The starting design is a 63-residue helical minibinder against a bacterial anaerobic class I fumarate hydratase. Its second helix lies along the target and supplies most of the interface, with the third helix docked alongside. Nothing here is measured in the lab: every structure and every effect is a computed prediction.

Target sequence: MNKPKKTAAPLSIAEPLRITAPFNGDDLKCLKAGDIVHLSGTIFSARDAAHKKLLEAIGWGLGLPVDIKNQAIFYLGPSPAPPGKPCGSIGPTTSARMDDMTEPLLKAGLKAAIGKGKRSENAKKLFRQYGAVYFVAVGGVAAYLSRKVKKIEVVAYRYLGPEAIYRLEVKDFPLIVAYDSHGGDIFTR

Starting binder: QDFADKYGLNSEERVQLRLLEYLFGYELRHLAESEEERRDDVIELRDAIREFKRVAREQAAAQ

The two are predicted to dock like this:
Amino acid sequence: MNKPKKTAAPLSIAEPLRITAPFNGDDLKCLKAGDIVHLSGTIFSARDAAHKKLLEAIGWGLGLPVDIKNQAIFYLGPSPAPPGKPCGSIGPTTSARMDDMTEPLLKAGLKAAIGKGKRSENAKKLFRQYGAVYFVAVGGVAAYLSRKVKKIEVVAYRYLGPEAIYRLEVKDFPLIVAYDSHGGDIFTR
Amino acid sequence: QDFADKYGLNSEERVQLRLLEYLFGYELRHLAESEEERRDDVIELRDAIREFKRVAREQAAAQ
Repeated sequence: MNKPKKTAAPLSIAEPLRITAPFNGDDLKCLKAGDIVHLSGTIFSARDAAHKKLLEAIGWGLGLPVDIKNQAIFYLGPSPAPPGKPCGSIGPTTSARMDDMTEPLLKAGLKAAIGKGKRSENAKKLFRQYGAVYFVAVGGVAAYLSRKVKKIEVVAYRYLGPEAIYRLEVKDFPLIVAYDSHGGDIFTR
Repeated sequence: QDFADKYGLNSEERVQLRLLEYLFGYELRHLAESEEERRDDVIELRDAIREFKRVAREQAAAQ
């Protein structure tokens, strides 16, 4: 009764994998470059200025204003929410601008980054080295993506305005794995 | 893929087009007649694909 028929058919790319943040230790290790996922749970946003502030805190030996261990950071500065909606436009910024600011965050336990575009070869190697994943979000559909964000609030560096660190609650937020934790890279195909 | 090859999309553009087409198909398959928000999603995704392709054709023609 308790031995169901085994099916050795792992999920194909045809259906999305569903993942939840914050991540548990090995949650992301099964992901391969090119996998499409739907992410739910809690993530943070931080783009250029917020990254600089996080690195300053690390460089001075200070604690970080948010706990990023096992978390995802979305490289975005969201626009103000229209009346009656949880958030404004949601779309990724260019990830390569954060390349030189990436290793200290991965060392602090960050497990995922979300953005757009290729990154440097050094940044790609860091995702393998630290067992983390780089996801790409779709561009040009900001209203669509905003509907996947159920709650958004400032949680650090409020004076940076749109570049403050926000906490986002997302449901079925679509992503594609660009760099997996094993050295896979979607852009080389 | 045929579009990507014909108009010389780079790898980043190929990833974006793949995501857009996936999302359009996903939302279309899950469309419920009573969900106006999902209909808006399908329209937005269709229009985004059209605009992406328009820009790609213009860039190819400018070469």

On helix 2, binder Val15, Leu19, Leu20 and Leu23 cover a largely hydrophobic stretch that includes target Val138, Pro174, Ile176, Ile186 and Phe187. Helix 3 meets target Tyr144 and brings acidic side chains up to target Arg147.

## Candidate 1: Tyr22

For the variant with tryptophan in place of binder Tyr22, the predicted strength of binding persists. Tyrosine rests against target Pro16 and Ile36 and hydrogen-bonds to target His38. The indole keeps the packing and gives up the hydrogen bond, which suggests that bond is dispensable. The starting design remains the parent, the design on which the next change is made.

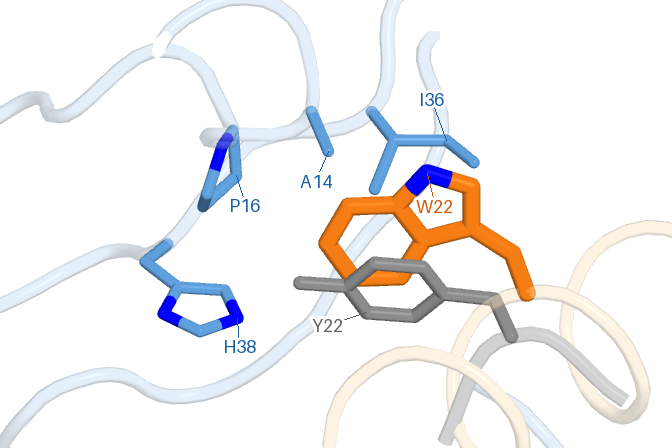
Tryptophan (orange) in place of binder Tyr22 (gray), with target Ala14, Pro16, Ile36 and His38 in blue. In every panel, a dashed line is a polar contact in that particular model; some don't hold up in repeat predictions, and the text doesn't count them.

## Candidate 2: Leu45

When methionine is introduced in place of the parent's Leu45, modelled binding weakens. Leucine touches target Tyr144, while methionine reaches both that ring and target Val141. The extra contact may not repay the cost of ordering a more flexible chain, and leucine stays.

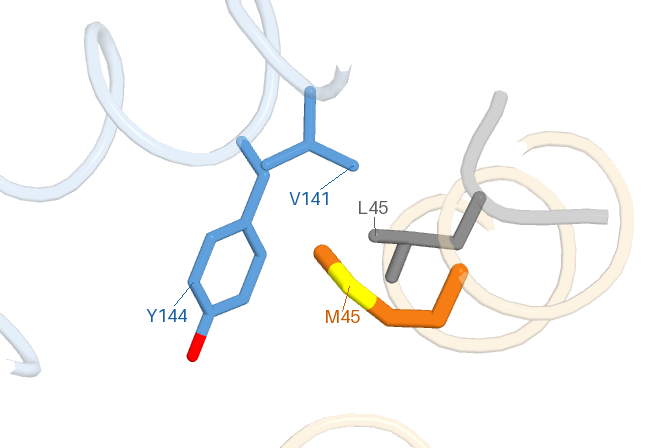
Methionine in place of binder Leu45, beside target Val141 and Tyr144.

## Candidate 3: Leu31

With tyrosine in place of Leu31, the binder is expected to bind more tightly. Neither side chain, late in helix 2, makes a lasting contact with the target, so the contacts do not explain the gain. An effect on the binder's own fold is possible. This candidate becomes the parent.

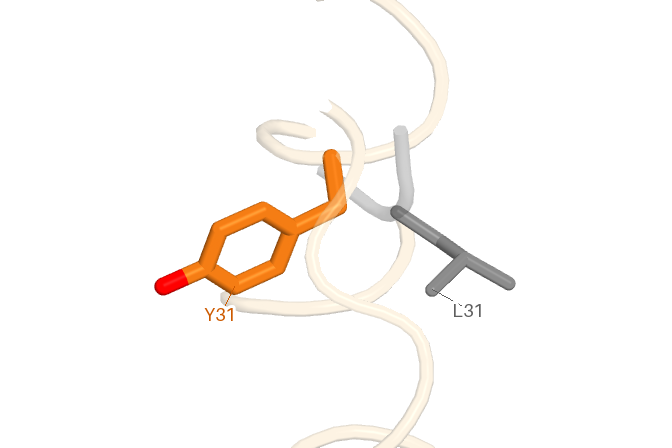
Tyrosine in place of binder Leu31, with no target residue near enough to show.

## Candidate 4: Glu44

Were the binder to take glutamine in place of Glu44, predicted binding would hardly change. This helix 3 glutamate lies against target Val141, Ala143 and Tyr144, hydrogen-bonds to the backbone of the latter two, and pairs with target Arg147. Glutamine retains only the Ala143 contact and the Tyr144 backbone bond. Perhaps binder Asp41, also a partner of that arginine, makes the charge redundant. The parent keeps glutamate.

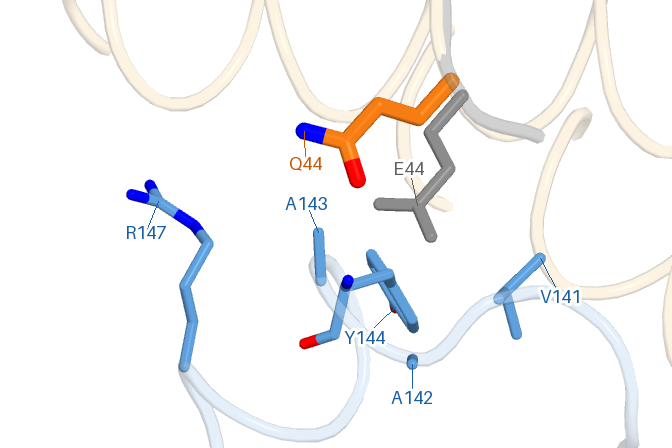
Glutamine in place of binder Glu44, with target Val141, Ala142, Ala143, Tyr144 and Arg147.

## Candidate 5: Tyr22

It would seem that lysine in place of binder Tyr22 leaves computed affinity where it was. The hydrogen bond to target His38 goes again, but lysine still leans on target Ile36, presumably through its methylenes. As with tryptophan, some nonpolar surface appears to suffice. The change is not kept.

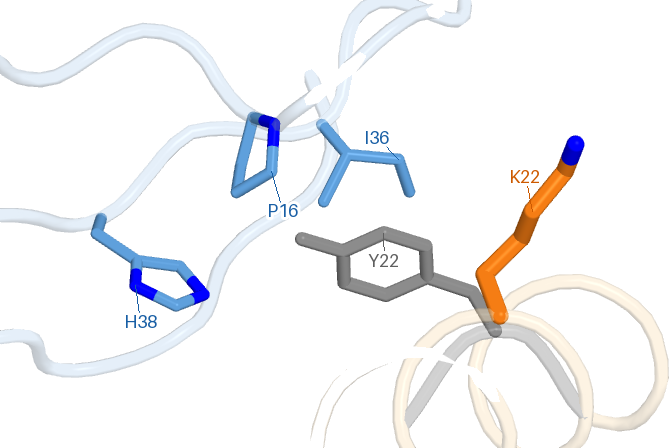
Lysine in place of binder Tyr22, near target Pro16, Ile36 and His38.

## Candidate 6: Leu45

Tyrosine in place of Leu45 is predicted to make the binder looser than its parent. Like methionine, it adds target Val141 to the existing contact with target Tyr144. A polar hydroxyl may sit poorly in this nonpolar spot, though the contacts themselves show no penalty. Leucine is retained.

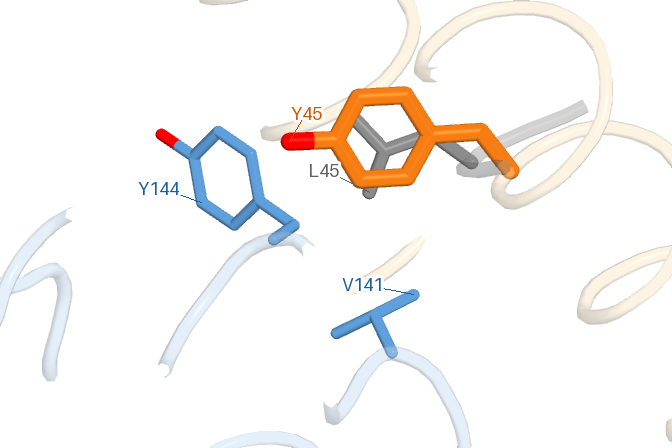
Tyrosine in place of binder Leu45, next to target Val141 and Tyr144.

## Candidate 7: Leu23

For the variant with asparagine in place of binder Leu23, modelled binding holds steady. Leucine sits mid-interface among target Val138, Tyr144 and Pro174. Asparagine, similar in shape, loses the valine but keeps the other two and hydrogen-bonds to the tyrosine, which plausibly offsets the lost packing. The parent stands.

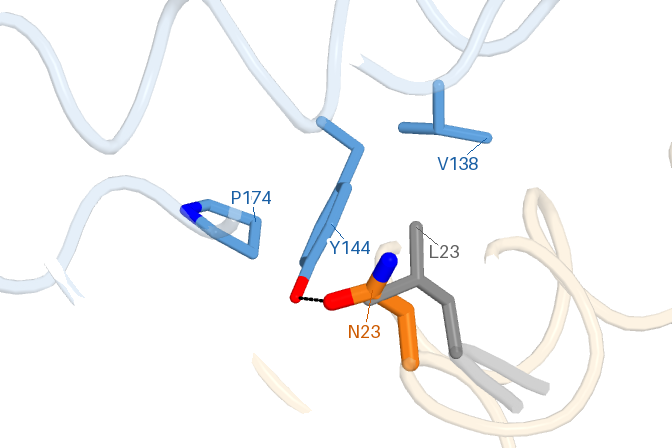
Asparagine in place of binder Leu23, among target Val138, Tyr144 and Pro174.

## Candidate 8: Asp47

When glutamate goes in place of the parent's Asp47, predicted binding is essentially unchanged. Neither residue engages the target consistently from this helix 3 position, and the charge is the same, so the extra methylene probably has little to act on. Aspartate stays.

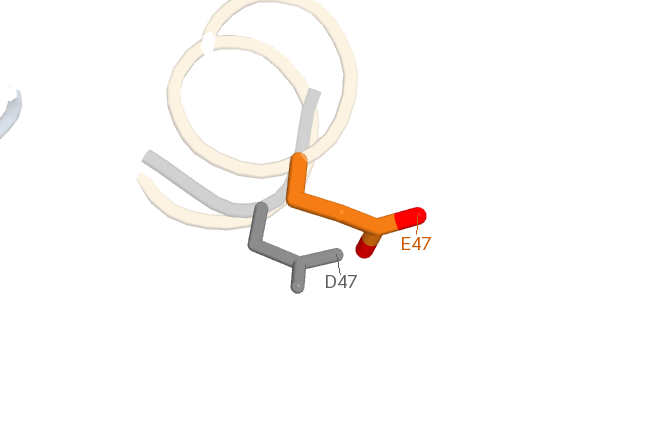
Glutamate in place of binder Asp47, with no target residue close enough to draw.

## Candidate 9: Leu45

With phenylalanine in place of Leu45, the binder is expected to bind about as tightly. The ring touches target Val141 as well as Tyr144, and contacts shuffle elsewhere: binder Tyr22, for instance, trades target His38 for the backbone of target Ala14. Bulk alone therefore seems not to explain the earlier losses here, leaving tyrosine's hydroxyl and methionine's flexibility as suspects. The parent keeps leucine.

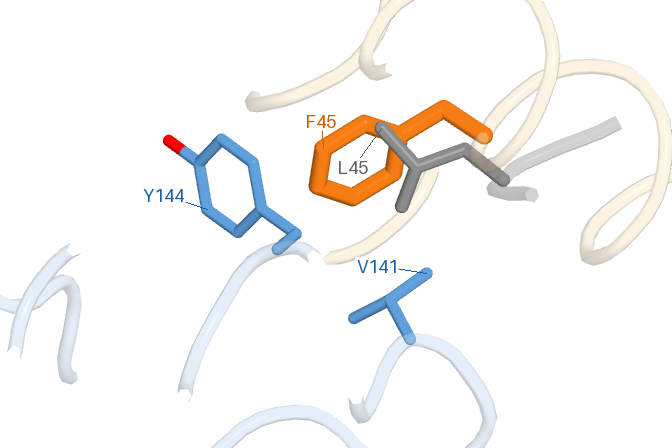
Phenylalanine in place of binder Leu45, alongside target Val141 and Tyr144.

## Candidate 10: Ala32

Were the binder to carry leucine in place of Ala32, the predicted result would be better binding. This residue ends helix 2 and has no persistent target contact in either form, so there is no direct explanation. The larger side chain might steady the helix end. The change joins Tyr31 in the new parent.

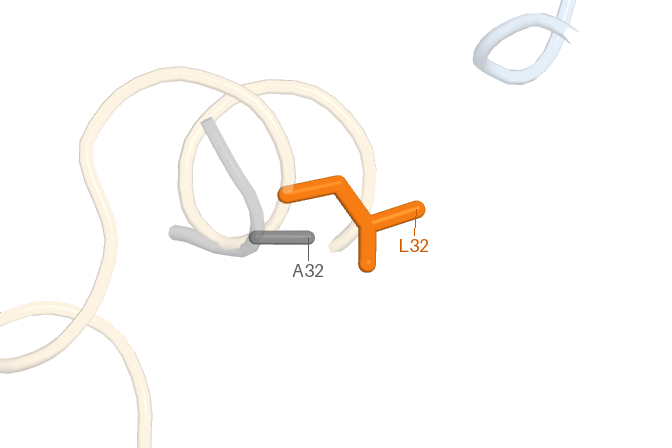
Leucine in place of binder Ala32, with no target residue within drawing range.

## Candidate 11: Glu33

Asparagine in place of binder Glu33 appears to leave computed affinity higher. In the loop after helix 2, glutamate has no regular partner on the target, whereas asparagine nestles against target Leu11 and hydrogen-bonds to its backbone. A neutral amide, able to donate as well as accept, may suit that backbone better than a carboxylate.

Binder His30 also picks up target Ile13. Meanwhile binder Tyr26 loses a hydrogen bond to target Arg18, and binder Arg29 a salt bridge to target Glu15. This candidate becomes the parent.

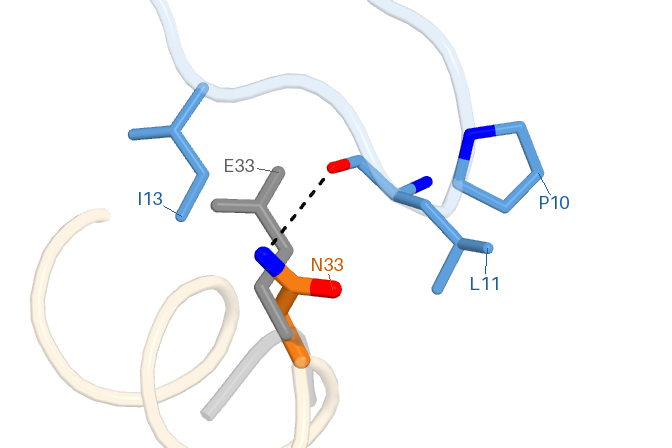
Asparagine in place of binder Glu33, with target Pro10, Leu11 and Ile13.

## Candidate 12: Leu23

Glycine in place of Leu23 is predicted to make a far looser binder. Leucine's packing against target Val138, Tyr144 and Pro174 dwindles to a graze of the tyrosine. The binder shifts on the target, and its Leu19, Tyr22 and His30 each lose a contact. Since asparagine is tolerated here, the likely trouble is the empty space, perhaps compounded by glycine's poor fit to a helix. The change is dropped.

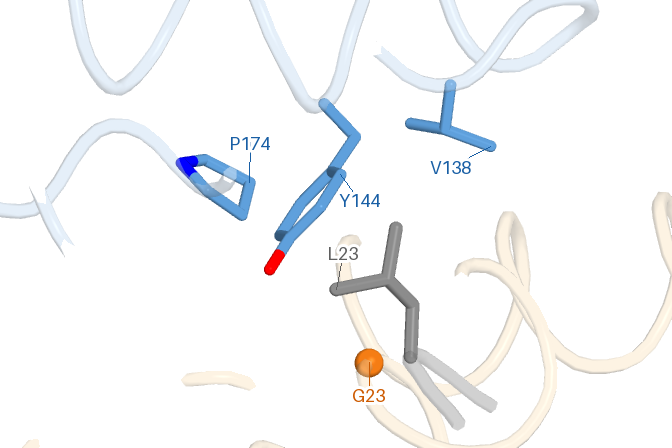
Glycine in place of binder Leu23, with target Val138, Tyr144 and Pro174.

## Candidate 13: Arg18

For the variant with leucine in place of binder Arg18, the expected strength of binding is much the same. Arginine lies across target Gly34 and Ile176 and hydrogen-bonds to the glycine's backbone, while leucine only brushes the isoleucine. Either those contacts add little, or adjustments compensate, such as binder Tyr26 regaining its bond to the target's own Arg18. The parent is unchanged.

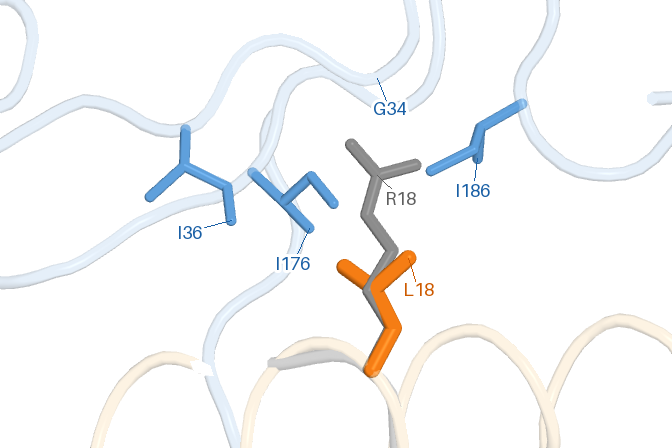
Leucine in place of binder Arg18, near target Gly34, Ile36, Ile176 and Ile186.

## Candidate 14: Leu20

When isoleucine is put in place of the parent's Leu20, modelled binding stays about level. Both isomers press against target Val138, so the position of the branch seems to matter little. Leucine remains.

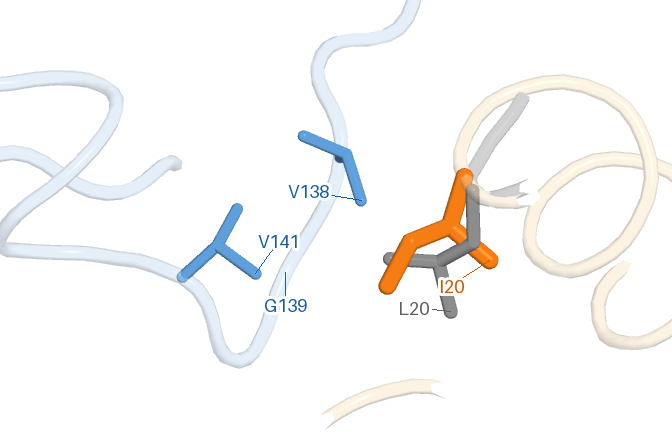
Isoleucine in place of binder Leu20, beside target Val138, Gly139 and Val141.

## Candidate 15: Ser11

With alanine in place of Ser11, the binder is expected to hold on about as tightly. Early in helix 2, serine hydrogen-bonds to target Lys118 and the backbone of target Phe187. Alanine loses both bonds but preserves the packing against that phenylalanine. Water may readily replace such bonds at the interface's edge. Serine is kept.

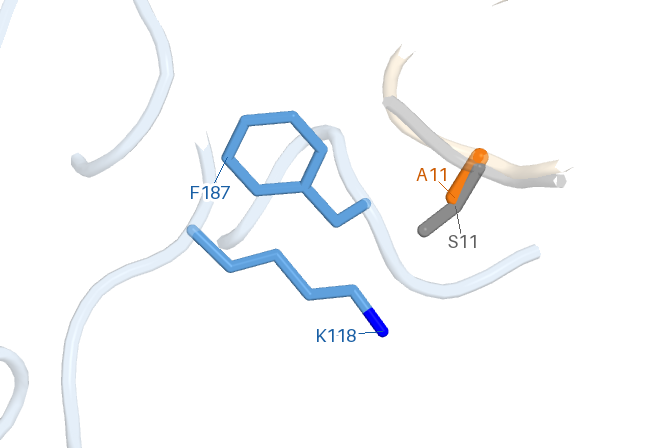
Alanine in place of binder Ser11, with target Lys118 and Phe187.

## Candidate 16: His30

Were the binder to take phenylalanine in place of His30, the prediction is no real change in binding. Histidine touches target Ile13, whereas phenylalanine finds no stable partner despite being more hydrophobic. Binder Tyr26 recovers its hydrogen bond to target Arg18, possibly balancing the loss. The parent stands.

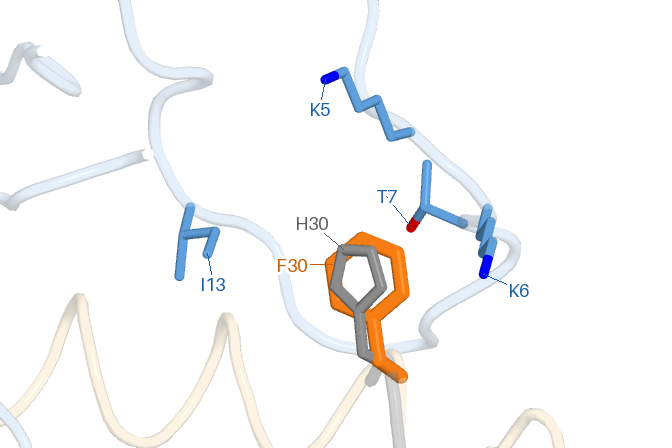
Phenylalanine in place of binder His30, with target Lys5, Lys6, Thr7 and Ile13.

## The resulting design

The best design is candidate 11, with tyrosine in place of Leu31, leucine in place of Ala32 and asparagine in place of Glu33. It is predicted to bind far better than the start, with a confidently modelled interface.

Final binder: QDFADKYGLNSEERVQLRLLEYLFGYELRHYLNSEEERRDDVIELRDAIREFKRVAREQAAAQ

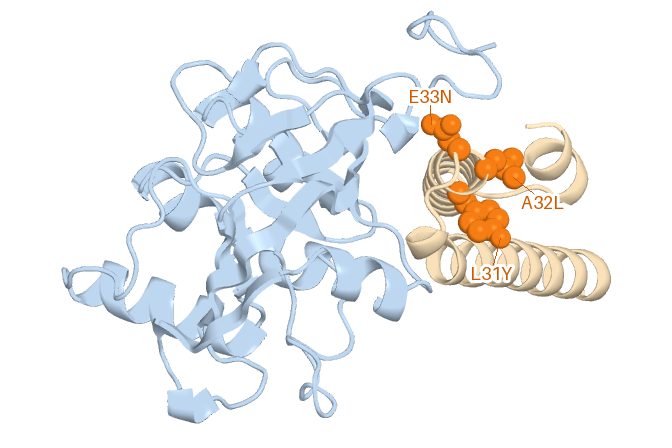
The whole final complex, with the target pale blue, the binder pale orange, and binder Tyr31, Leu32 and Asn33 as orange spheres.

## What this target wants

The predictions favor a helix that lays binder Val15, Leu19, Leu20 and Leu23 over the target's nonpolar surface. Around them, binder Glu12 and Gln16 bond to target backbone, and binder Glu27, Asp41 and Glu44 meet target Lys148 and Arg147. Several of these are never varied, so their importance is inferred from structure alone.

Binder position 23 appears to need a side chain that fills its space, whether leucine or asparagine, and position 45 does best with leucine or phenylalanine. The gains cluster where helix 2 ends: tyrosine at 31 and leucine at 32, apparently acting indirectly, and asparagine at 33 reaching target backbone. Individual polar contacts from binder positions 11, 18, 22 and 44 look negotiable. The predictions argue against methionine or tyrosine at 45, despite their added contact, and above all against glycine at 23.